A binder for this site on Darcynin, from Burkholderiales, has to cover exposed strands bearing aromatic and aliphatic side chains while accommodating the charges and backbone polar groups around them. Burying the greasy surface pays, but burying a polar group without a partner costs.

Target sequence: MPSAKNKPAAVTPLTIFWLVKATPHWLALAPHGEGGRFAFVDAIIKPILARYPGVQLRFFDAEAYATLCSDVMMWQLSNREEYQALVEALRETEFWDHYFQVLHILPTVEDGYASHYQHSRAQDLAELA

Starting design, a 63-residue minibinder: SRFSERDREDFEAMLEAIEAYLFSPDAEIEDPNGEVTPPTEDQAESIMRTLYSLYNEVVARSQ

Predicted structure:
């Protein structure tokens, strides 16, 4: 039943994009195994994300031959304070400037992408039902 | 493949939103040192060219 109480403020999510470049240190890691990429994500990145459940990350792993960046990180958040705390935590890990360089941060706050993305998801689910 | 039709649509929507933002009068770019400045036209074009290149790579790999 409706235990959540009709939260009408399903919040206008703020969307922020990071253009990042994986460094040779990251590329040298094996994907699997102790000390590998998955181990780093599980041990370092995921616990930080779990601390801030109002901040969601989607990683567009292009790992491409693009000269300026290799991947895009999309952050969707309820408010800037949780995002800021998450970023400060990331800065203290080997993610920041050791495994990845954050080249540009694009704050697309209150833009059409956030609205479009949530609308598209809801429409997809409705069509499946 | 990892890249579904929905993922492609989401990526395309991302490209459109970022482009609309970067060429708007409100646009700002933050560098890794926290300095916030409006993008120049050349910066906005370079960023979009990079993002379209990433899109093409992701699409090519998912096929």
């Amino acid at each position: 039943m409706p235990s959540a109480k009709n939260k009408p403020a399903a919040v206008t999510p703020l969307t922020i994009f990071w253009l990042v470049k994986a460094t040779p240190h990251w590329l040298a890691l094996a994907p699997h195994g102790e000390g590998g990429r998955f181990a780093f994500v599980d041990a370092i990145i995921k616990p930080i994300l779990a601390r801030y459940p109002g901040v969601q990350l989607r990683f567009f792993d292009a790992e491409a031959y693009a000269t300026l960046c290799s991947d895009v990180m999309m952050w969707q958040l309820s408010n800037r304070e949780e995002y800021q705390a998450l970023v400060e935590a990331l800065r203290e890990t080997e993610f920041w400037d050791h495994y990845f360089q954050v080249l540009h941060i694009l704050p697309t706050v209150e833009d059409g992408y956030a609205s479009h993305y949530q609308h598209s998801r809801a429409q997809d689910l409705a069509e499946l039902a | 493949s990892r890249f579904s039709e929905r993922d492609r649509e989401d990526f395309e929507a991302m490209l459109e939103a970022i482009e609309a933002y970067l060429f708007s009068p409100d646009a700002e770019i933050e560098d890794p040192n926290g300095e916030v400045t409006p993008p120049t036209e050349d910066q906005a074009e370079s960023i979009m060219r990079t993002l379209y290149s990433l899109y093409n790579e992701v699409v090519a790999r998912s096929q």

All structures and outcomes here are computed, and nothing has been measured.

The binder's first helix lies against target Phe17, Arg58, Phe60 and Tyr113. A short strand pairs with target Ile105, and the second helix covers target Leu19, Ala62 and Cys69. Every mutation is in the binder. Each mutant is made from and compared with the template, the best design so far, which is initially the starting design.

## Mutant 1: Glu28

Lysine goes in place of Glu28, a loop residue that grazes target Pro107. The mutant is disfavored by the calculation and set aside. It cannot be placed reliably on the target, so no contacts are available to explain the result.

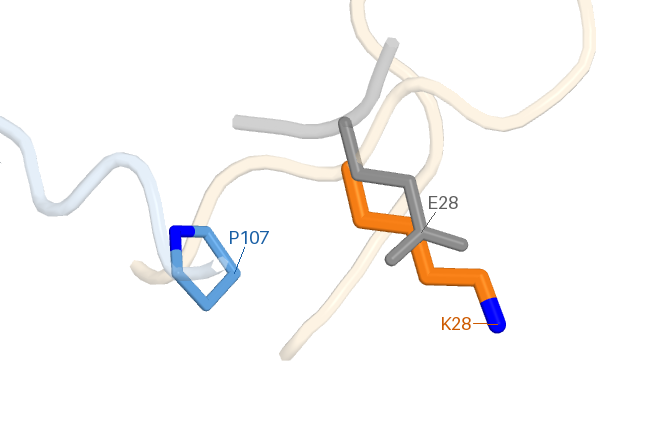
Lysine in place of Glu28 near target Pro107, with the old side chain gray, the new one orange and target residues blue. Only one of the repeated predictions is pictured each time, with dashes for its possible hydrogen bonds; a bond that most other predictions lack is treated as absent in the text.

## Mutant 2: Arg2 and Arg61

This mutant has asparagine in place of Arg2, which forms a salt bridge with target Asp61, and tyrosine in place of Arg61, which hydrogen-bonds from the second helix to the backbone of target Ala62. The modelled interaction gets weaker, and the template stays. Neither new residue holds a lasting contact, so either lost polar link could be responsible.

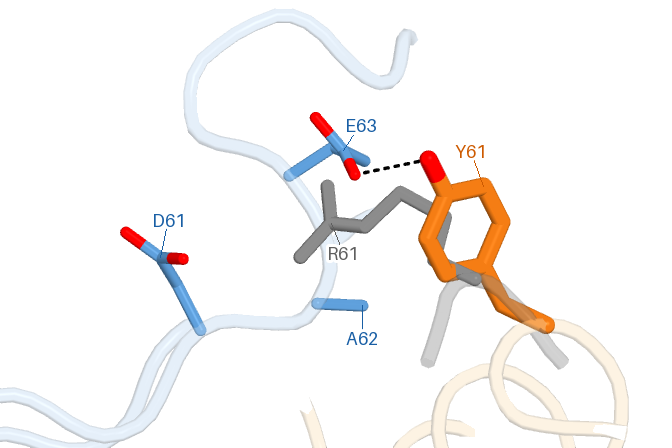
Tyrosine in place of Arg61, with target Asp61, Ala62 and Glu63.

## Mutant 3: Asp26 and Glu28

One loop receives glycine in place of Asp26, which has no stable target contact, and isoleucine in place of Glu28, at the edge of target Pro107. The pair is predicted to improve binding and becomes the template. Ile28 packs against target Pro107, and binder Pro32 gains contact with target Trp96. A branched hydrocarbon plausibly suits the proline ring better than a charged group does, although glycine may also help the loop turn.

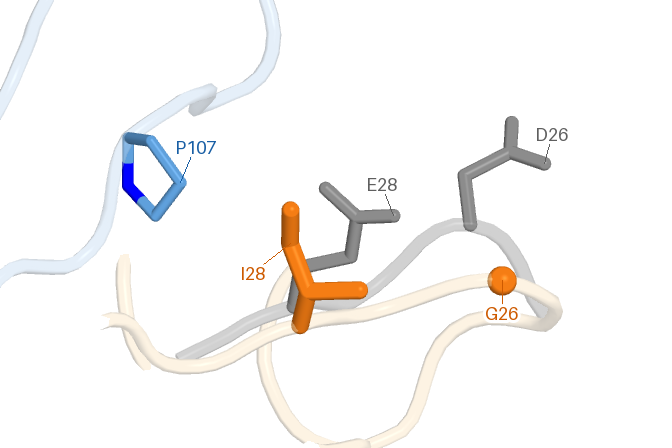
Isoleucine in place of Glu28 and glycine in place of Asp26, with target Pro107.

## Mutant 4: Glu30 and Ser53

Valine goes in place of Glu30, the strand residue that rests on target Ile105 and hydrogen-bonds with it backbone to backbone. Tryptophan goes in place of Ser53, which brushes target Thr67 from the second helix. The mutant is far inferior by the score and is dropped. No reliable bound arrangement emerges, leaving the cause unresolved.

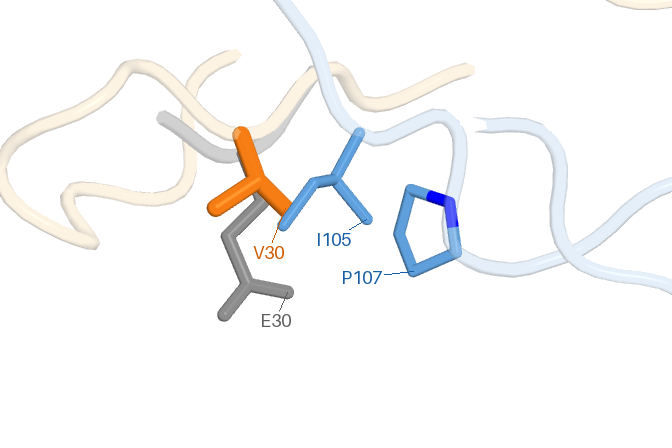
Valine in place of Glu30, laid onto the template's pose, with target Ile105 and Pro107.

## Mutant 5: Asp10

Lysine in place of Asp10 reverses the charge of a first-helix residue that lies against target Arg58 and forms a salt bridge with it. This is predicted to impair binding and is not kept. Two positive charges now sit close together, and their repulsion probably drives the accompanying shift of the binder. Binder Pro32 loses target Trp96, while binder Leu54 loses target Cys69 and Ser70.

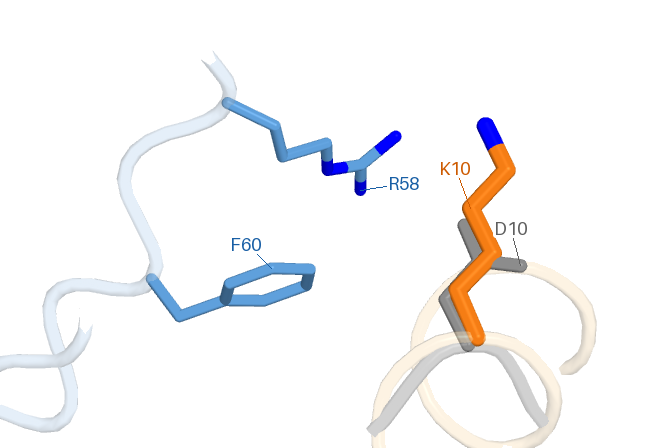
Lysine in place of Asp10, with target Arg58 and Phe60 and the old binder laid onto the new pose.

## Mutant 6: Arg61

Glutamine goes in place of Arg61, the hydrogen-bond donor to the backbone of target Ala62. The calculation disfavors it, so arginine stays. Gln61 only skims that alanine; the shorter side chain seems to give up the bond with no compensating contact elsewhere.

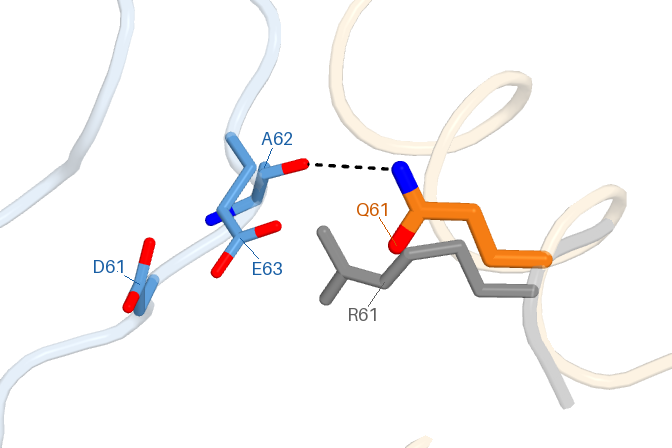
Glutamine in place of Arg61, beside target Asp61, Ala62 and Glu63.

## Mutant 7: Pro32 and Leu54

Arginine goes in place of Pro32, a loop residue that touches target Trp96 and Val102 and hydrogen-bonds through its backbone to target Arg91. Methionine goes in place of Leu54, which covers target Ala62, Ala64, Cys69 and Ser70 from the second helix. The modelled interaction gets stronger, and both mutations enter the template.

Arg32 keeps the links to target Arg91 and Val102 and adds a salt bridge to target Asp97. Met54 trades target Ser70 for Asp71 and Val72. The new charge pair or methionine's flexible reach could explain the gain, but neither is tested alone.

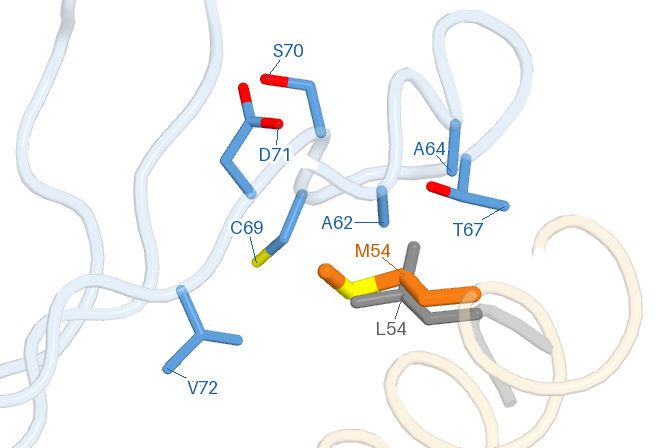
Methionine in place of Leu54, with target residues including Ala62, Cys69, Asp71 and Val72.

## Mutant 8: Asp31

The strand takes proline in place of Asp31, which lightly touches target Ile105. The mutation is predicted to be deleterious and is discarded. Pro31 makes no persistent contact, and neighboring binder Arg32 loses its backbone hydrogen bond to target Arg91. Proline's rigid ring may distort the local backbone.

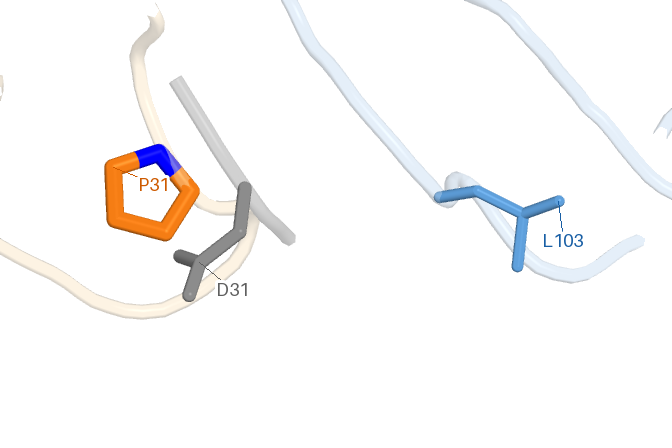
Proline in place of Asp31, with target Leu103.

## Mutant 9: Ser53 and Arg61

Alanine goes in place of Ser53, which brushes target Thr67, and proline in place of Arg61, which bonds to the backbone of target Ala62. The pair is predicted to be neutral, and the template stands. Ala53 keeps the faint contact, while Pro61 has no stable partner. Binder Met14 loses target Tyr113, but binder Phe3 gains target Asp61. That gain may offset the missing hydrogen bond, which appears dispensable in this combination.

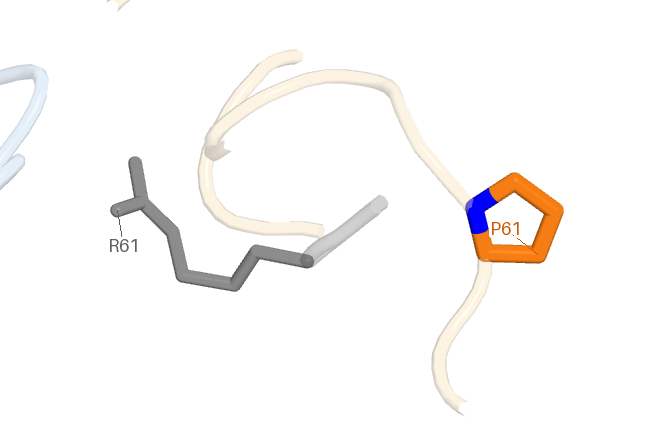
Proline in place of Arg61, with the old binder laid onto the new pose and no target residue near enough to draw.

## Mutant 10: Asp10 and Glu57

Glutamate goes in place of Asp10, which pairs with target Arg58 and touches target Tyr117. Lysine goes in place of Glu57, which rests on target Ala64 from the second helix. Predicted binding is about the same, so neither is adopted. Glu10 preserves the salt bridge, suggesting that charge matters more here than length. Lys57 merely grazes target Thr67, and some packing rearranges elsewhere.

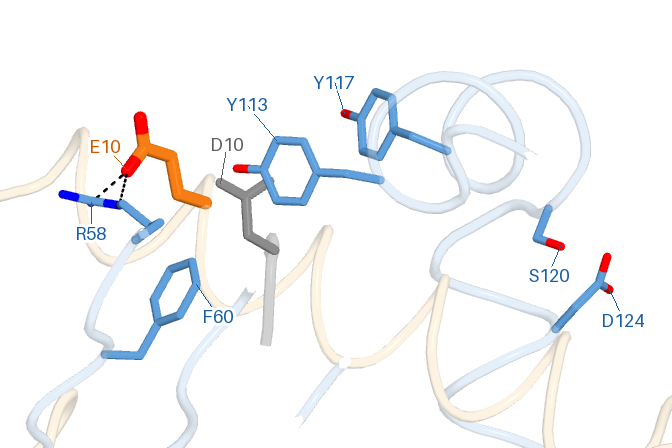
Glutamate in place of Asp10, with target residues including Arg58, Phe60, Tyr113 and Tyr117.

## Mutant 11: Phe11 and Glu57

This mutant carries leucine in place of Phe11, which lightly touches target Phe60 and Ala62 from the first helix, and glutamine in place of Glu57, which lies on target Ala64. It is inferior by the score and is not retained. Both new residues make only glancing contacts. Binder Asp10 loses its salt bridge to target Arg58 and gains a backbone hydrogen bond to target Tyr117, while binder Ile18 leaves target Leu106. The smaller leucine may seat the helix less well, though its effect is not isolated.

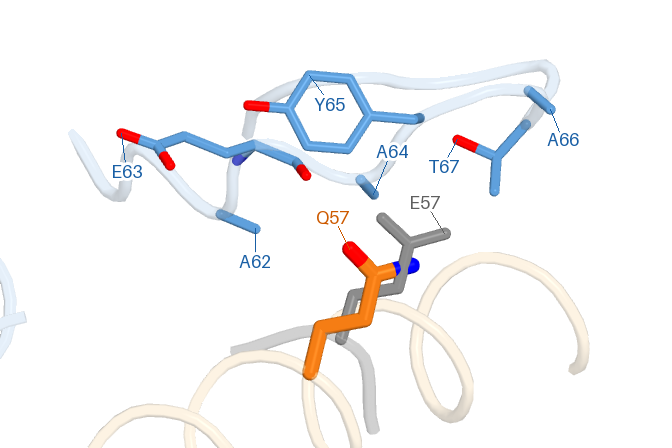
Glutamine in place of Glu57, with the target stretch from Ala62 to Thr67.

## Mutant 12: Ile47

Threonine goes in place of Ile47, a second-helix residue packed against target Leu19 and His104. The modelled interaction gets much weaker, and isoleucine stays. Thr47 scarcely reaches either partner, and a new contact between binder Thr50 and target Leu68 does not compensate. A smaller, more polar side chain probably leaves this strand surface poorly covered.

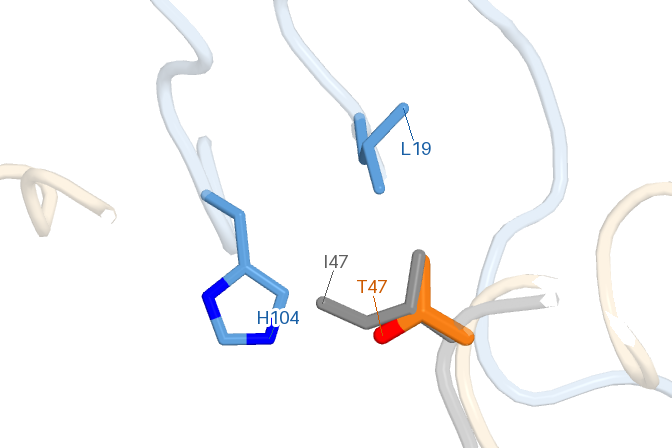
Threonine in place of Ile47, with target Leu19 and His104.

## Mutant 13: Glu30 and Met54

Leucine goes in place of Glu30, the strand partner of target Ile105, and phenylalanine in place of Met54, which contacts target Ala62, Ala64, Cys69, Asp71 and Val72. The calculation strongly disfavors the pair, and the template holds.

Leu30 keeps the backbone bond and adds target Pro107 and Ala126, but Phe54 retains only target Ala62 and Cys69. The binder shifts, and its first helix loses packing with target Tyr113 and Val109. A rigid ring may fit poorly where methionine can bend, although leucine could share the blame.

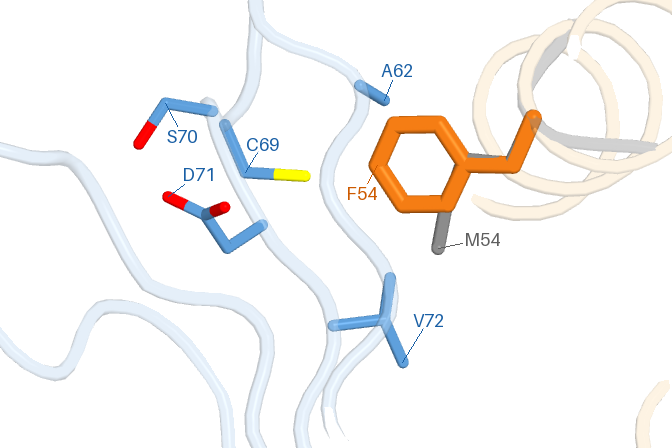
Phenylalanine in place of Met54, with target Ala62 and Cys69 through Val72 and the old binder laid onto the new pose.

## Mutant 14: Asp10 and Met14

The first helix takes tyrosine in place of Asp10, the partner of target Arg58, and leucine in place of Met14, which sits among target Phe17, Phe60, Val72 and Tyr113. Together they are predicted to impair binding severely, and both are dropped. Tyr10 only brushes target Thr15 and Gln76, and Leu14 contacts target Thr15 and Phe17. The binder moves, its first helix losing contacts as its second gains some. Loss of the salt bridge and of methionine's reach are both plausible causes.

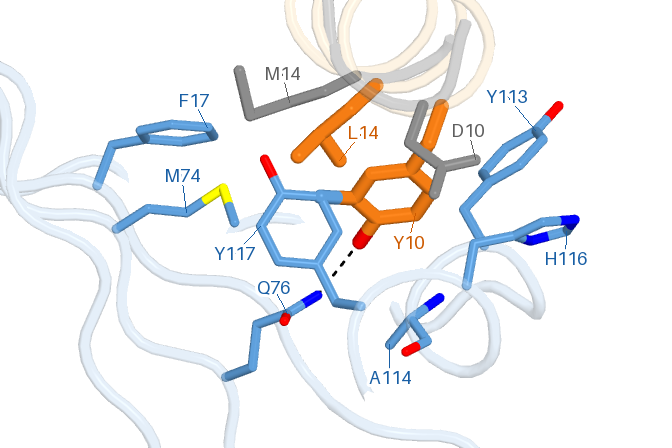
Tyrosine in place of Asp10 and leucine in place of Met14, with target residues including Phe17, Gln76 and Tyr113 and the old binder laid onto the new pose.

## Mutant 15: Phe11

Tryptophan goes in place of Phe11, which only skims target Phe60 and Ala62. The mutant is far superior by the score and becomes the template. Trp11 packs against target Phe60, Asp61 and Ala62, so the larger indole probably fills space that phenylalanine leaves open. Binder Ala17 also gains target Phe17. The improvement comes despite lost contacts from binder Met14, Tyr21 and Met54 to target Tyr113, Val109 and Ala64, respectively.

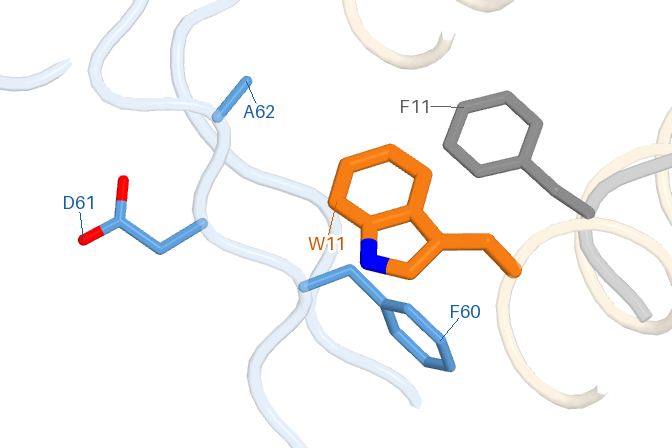
Tryptophan in place of Phe11, with target Phe60, Asp61 and Ala62.

## Mutant 16: Tyr21

Lysine goes in place of Tyr21, a first-helix residue lying across target Leu106, Pro107 and Thr108. The prediction is that this is deleterious, so tyrosine remains. Lys21 still reaches the proline and threonine but loses the leucine, presumably because a narrow, charged chain covers less nonpolar surface than a ring.

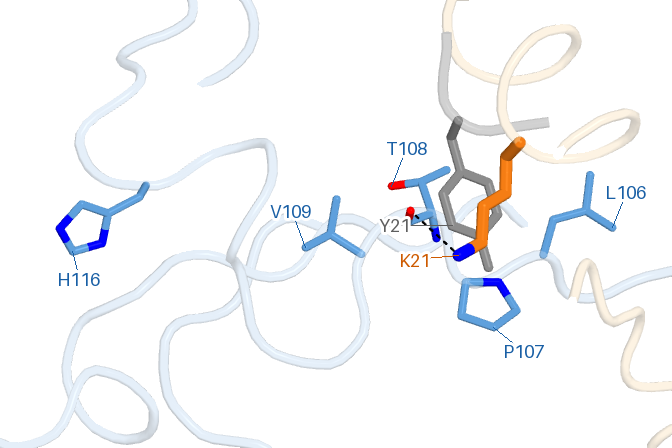
Lysine in place of Tyr21, with target Leu106 through Val109 and His116.

## Mutant 17: Glu57 and Val58

The second helix receives alanine in place of Glu57, now only grazing target Ala64, and arginine in place of Val58, which rests on target Ala62. The modelled interaction is essentially unchanged, and the template stays. Both new residues touch the target only lightly. Binder Arg61 exchanges its hydrogen bond to target Ala62 for packing against target Glu63, suggesting an adaptable edge of the interface.

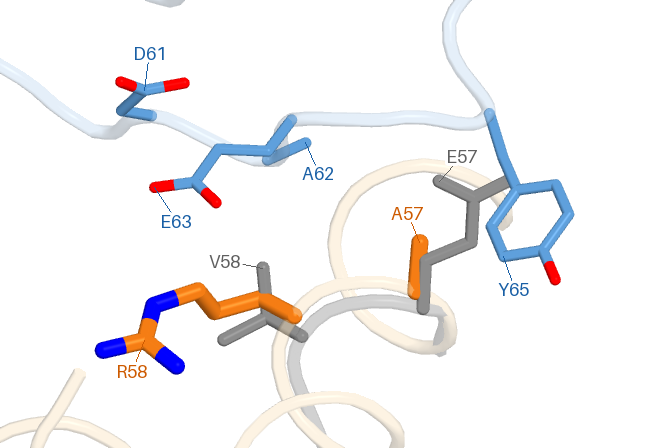
Arginine in place of Val58 and alanine in place of Glu57, with target Asp61, Ala62, Glu63 and Tyr65 and the old binder laid onto the new pose.

## Mutant 18: Glu16 and Glu57

Aspartate goes in place of Glu16, a first-helix residue without a stable target contact, and alanine in place of Glu57, at the fringe of target Ala64. The calculation neither favors nor disfavors the pair, which is not carried forward. Neither new residue engages the target, which likely explains the indifference. Binder Arg32 gains target Gln101 and Leu103, and binder Arg61 forms a salt bridge with target Glu63, with no net predicted benefit.

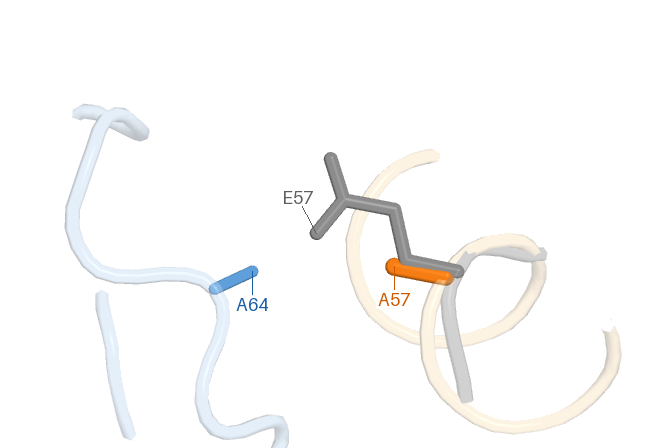
Alanine in place of Glu57, with target Ala64 and the old binder laid onto the new pose.

## Mutant 19: Trp11 and Arg32

Phenylalanine goes in place of Trp11, which covers target Phe60, Asp61 and Ala62. Alanine goes in place of Arg32, which in this template only brushes target Arg91, Trp96, Asp97 and Gln101 through Leu103. The pair is predicted to be strongly deleterious and is rejected. Phe11 holds only target Phe60, while Ala32 packs against target Val102 and bonds through its backbone to target Arg91. Given mutant 15, losing the indole is the likelier cause, though alanine may contribute.

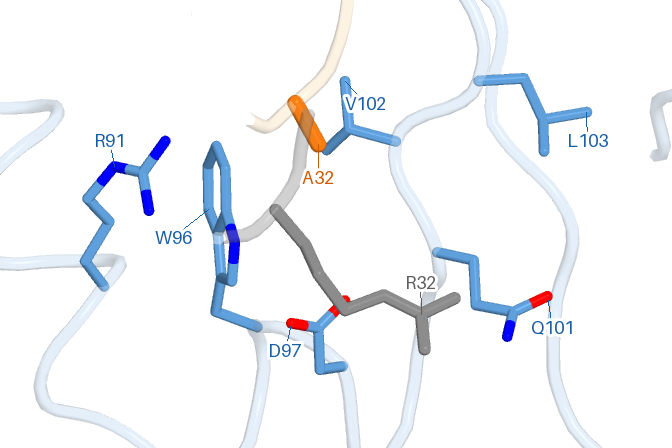
Alanine in place of Arg32, with target Arg91, Trp96, Asp97 and Gln101 through Leu103.

## The resulting design

The best design is mutant 15, far superior to the start by the score, with a confidently predicted interface. It carries tryptophan in place of Phe11, glycine in place of Asp26, isoleucine in place of Glu28, arginine in place of Pro32 and methionine in place of Leu54.

Final sequence: SRFSERDREDWEAMLEAIEAYLFSPGAIIEDRNGEVTPPTEDQAESIMRTLYSMYNEVVARSQ

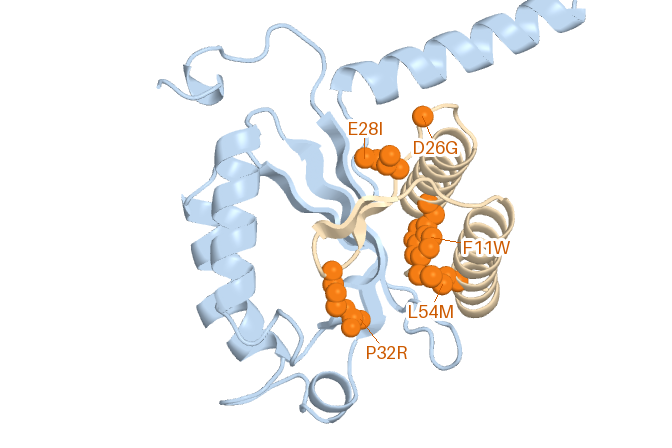
The final complex, with the target pale blue, the binder pale orange and side chains that differ from the start as orange spheres.

The predictions favor broad nonpolar coverage with an acidic residue at binder position 10 facing target Arg58. The clearest preferences are tryptophan at 11 against target Phe60, isoleucine at 47 over target Leu19 and His104, and an aromatic ring at 21 across target Leu106 and Pro107. Binder Met14, Ala17 and Ile18 cover target Phe17, while the backbone at binder position 30 pairs with target Ile105. A hydrophobic residue at 28 and a flexible one at 54 are supported only by paired mutations, as are binder Gly26 and Arg32.

The calculation disfavors a positive charge at binder position 10, lysine at 21 or 28, a small polar residue at 47 and proline at 31. Both pairs that replace binder Glu30 also fare very poorly. Positions 16, 57 and 58 tolerate change in some combinations. At 61, arginine is favored over glutamine, although its hydrogen bond can sometimes be lost without predicted cost.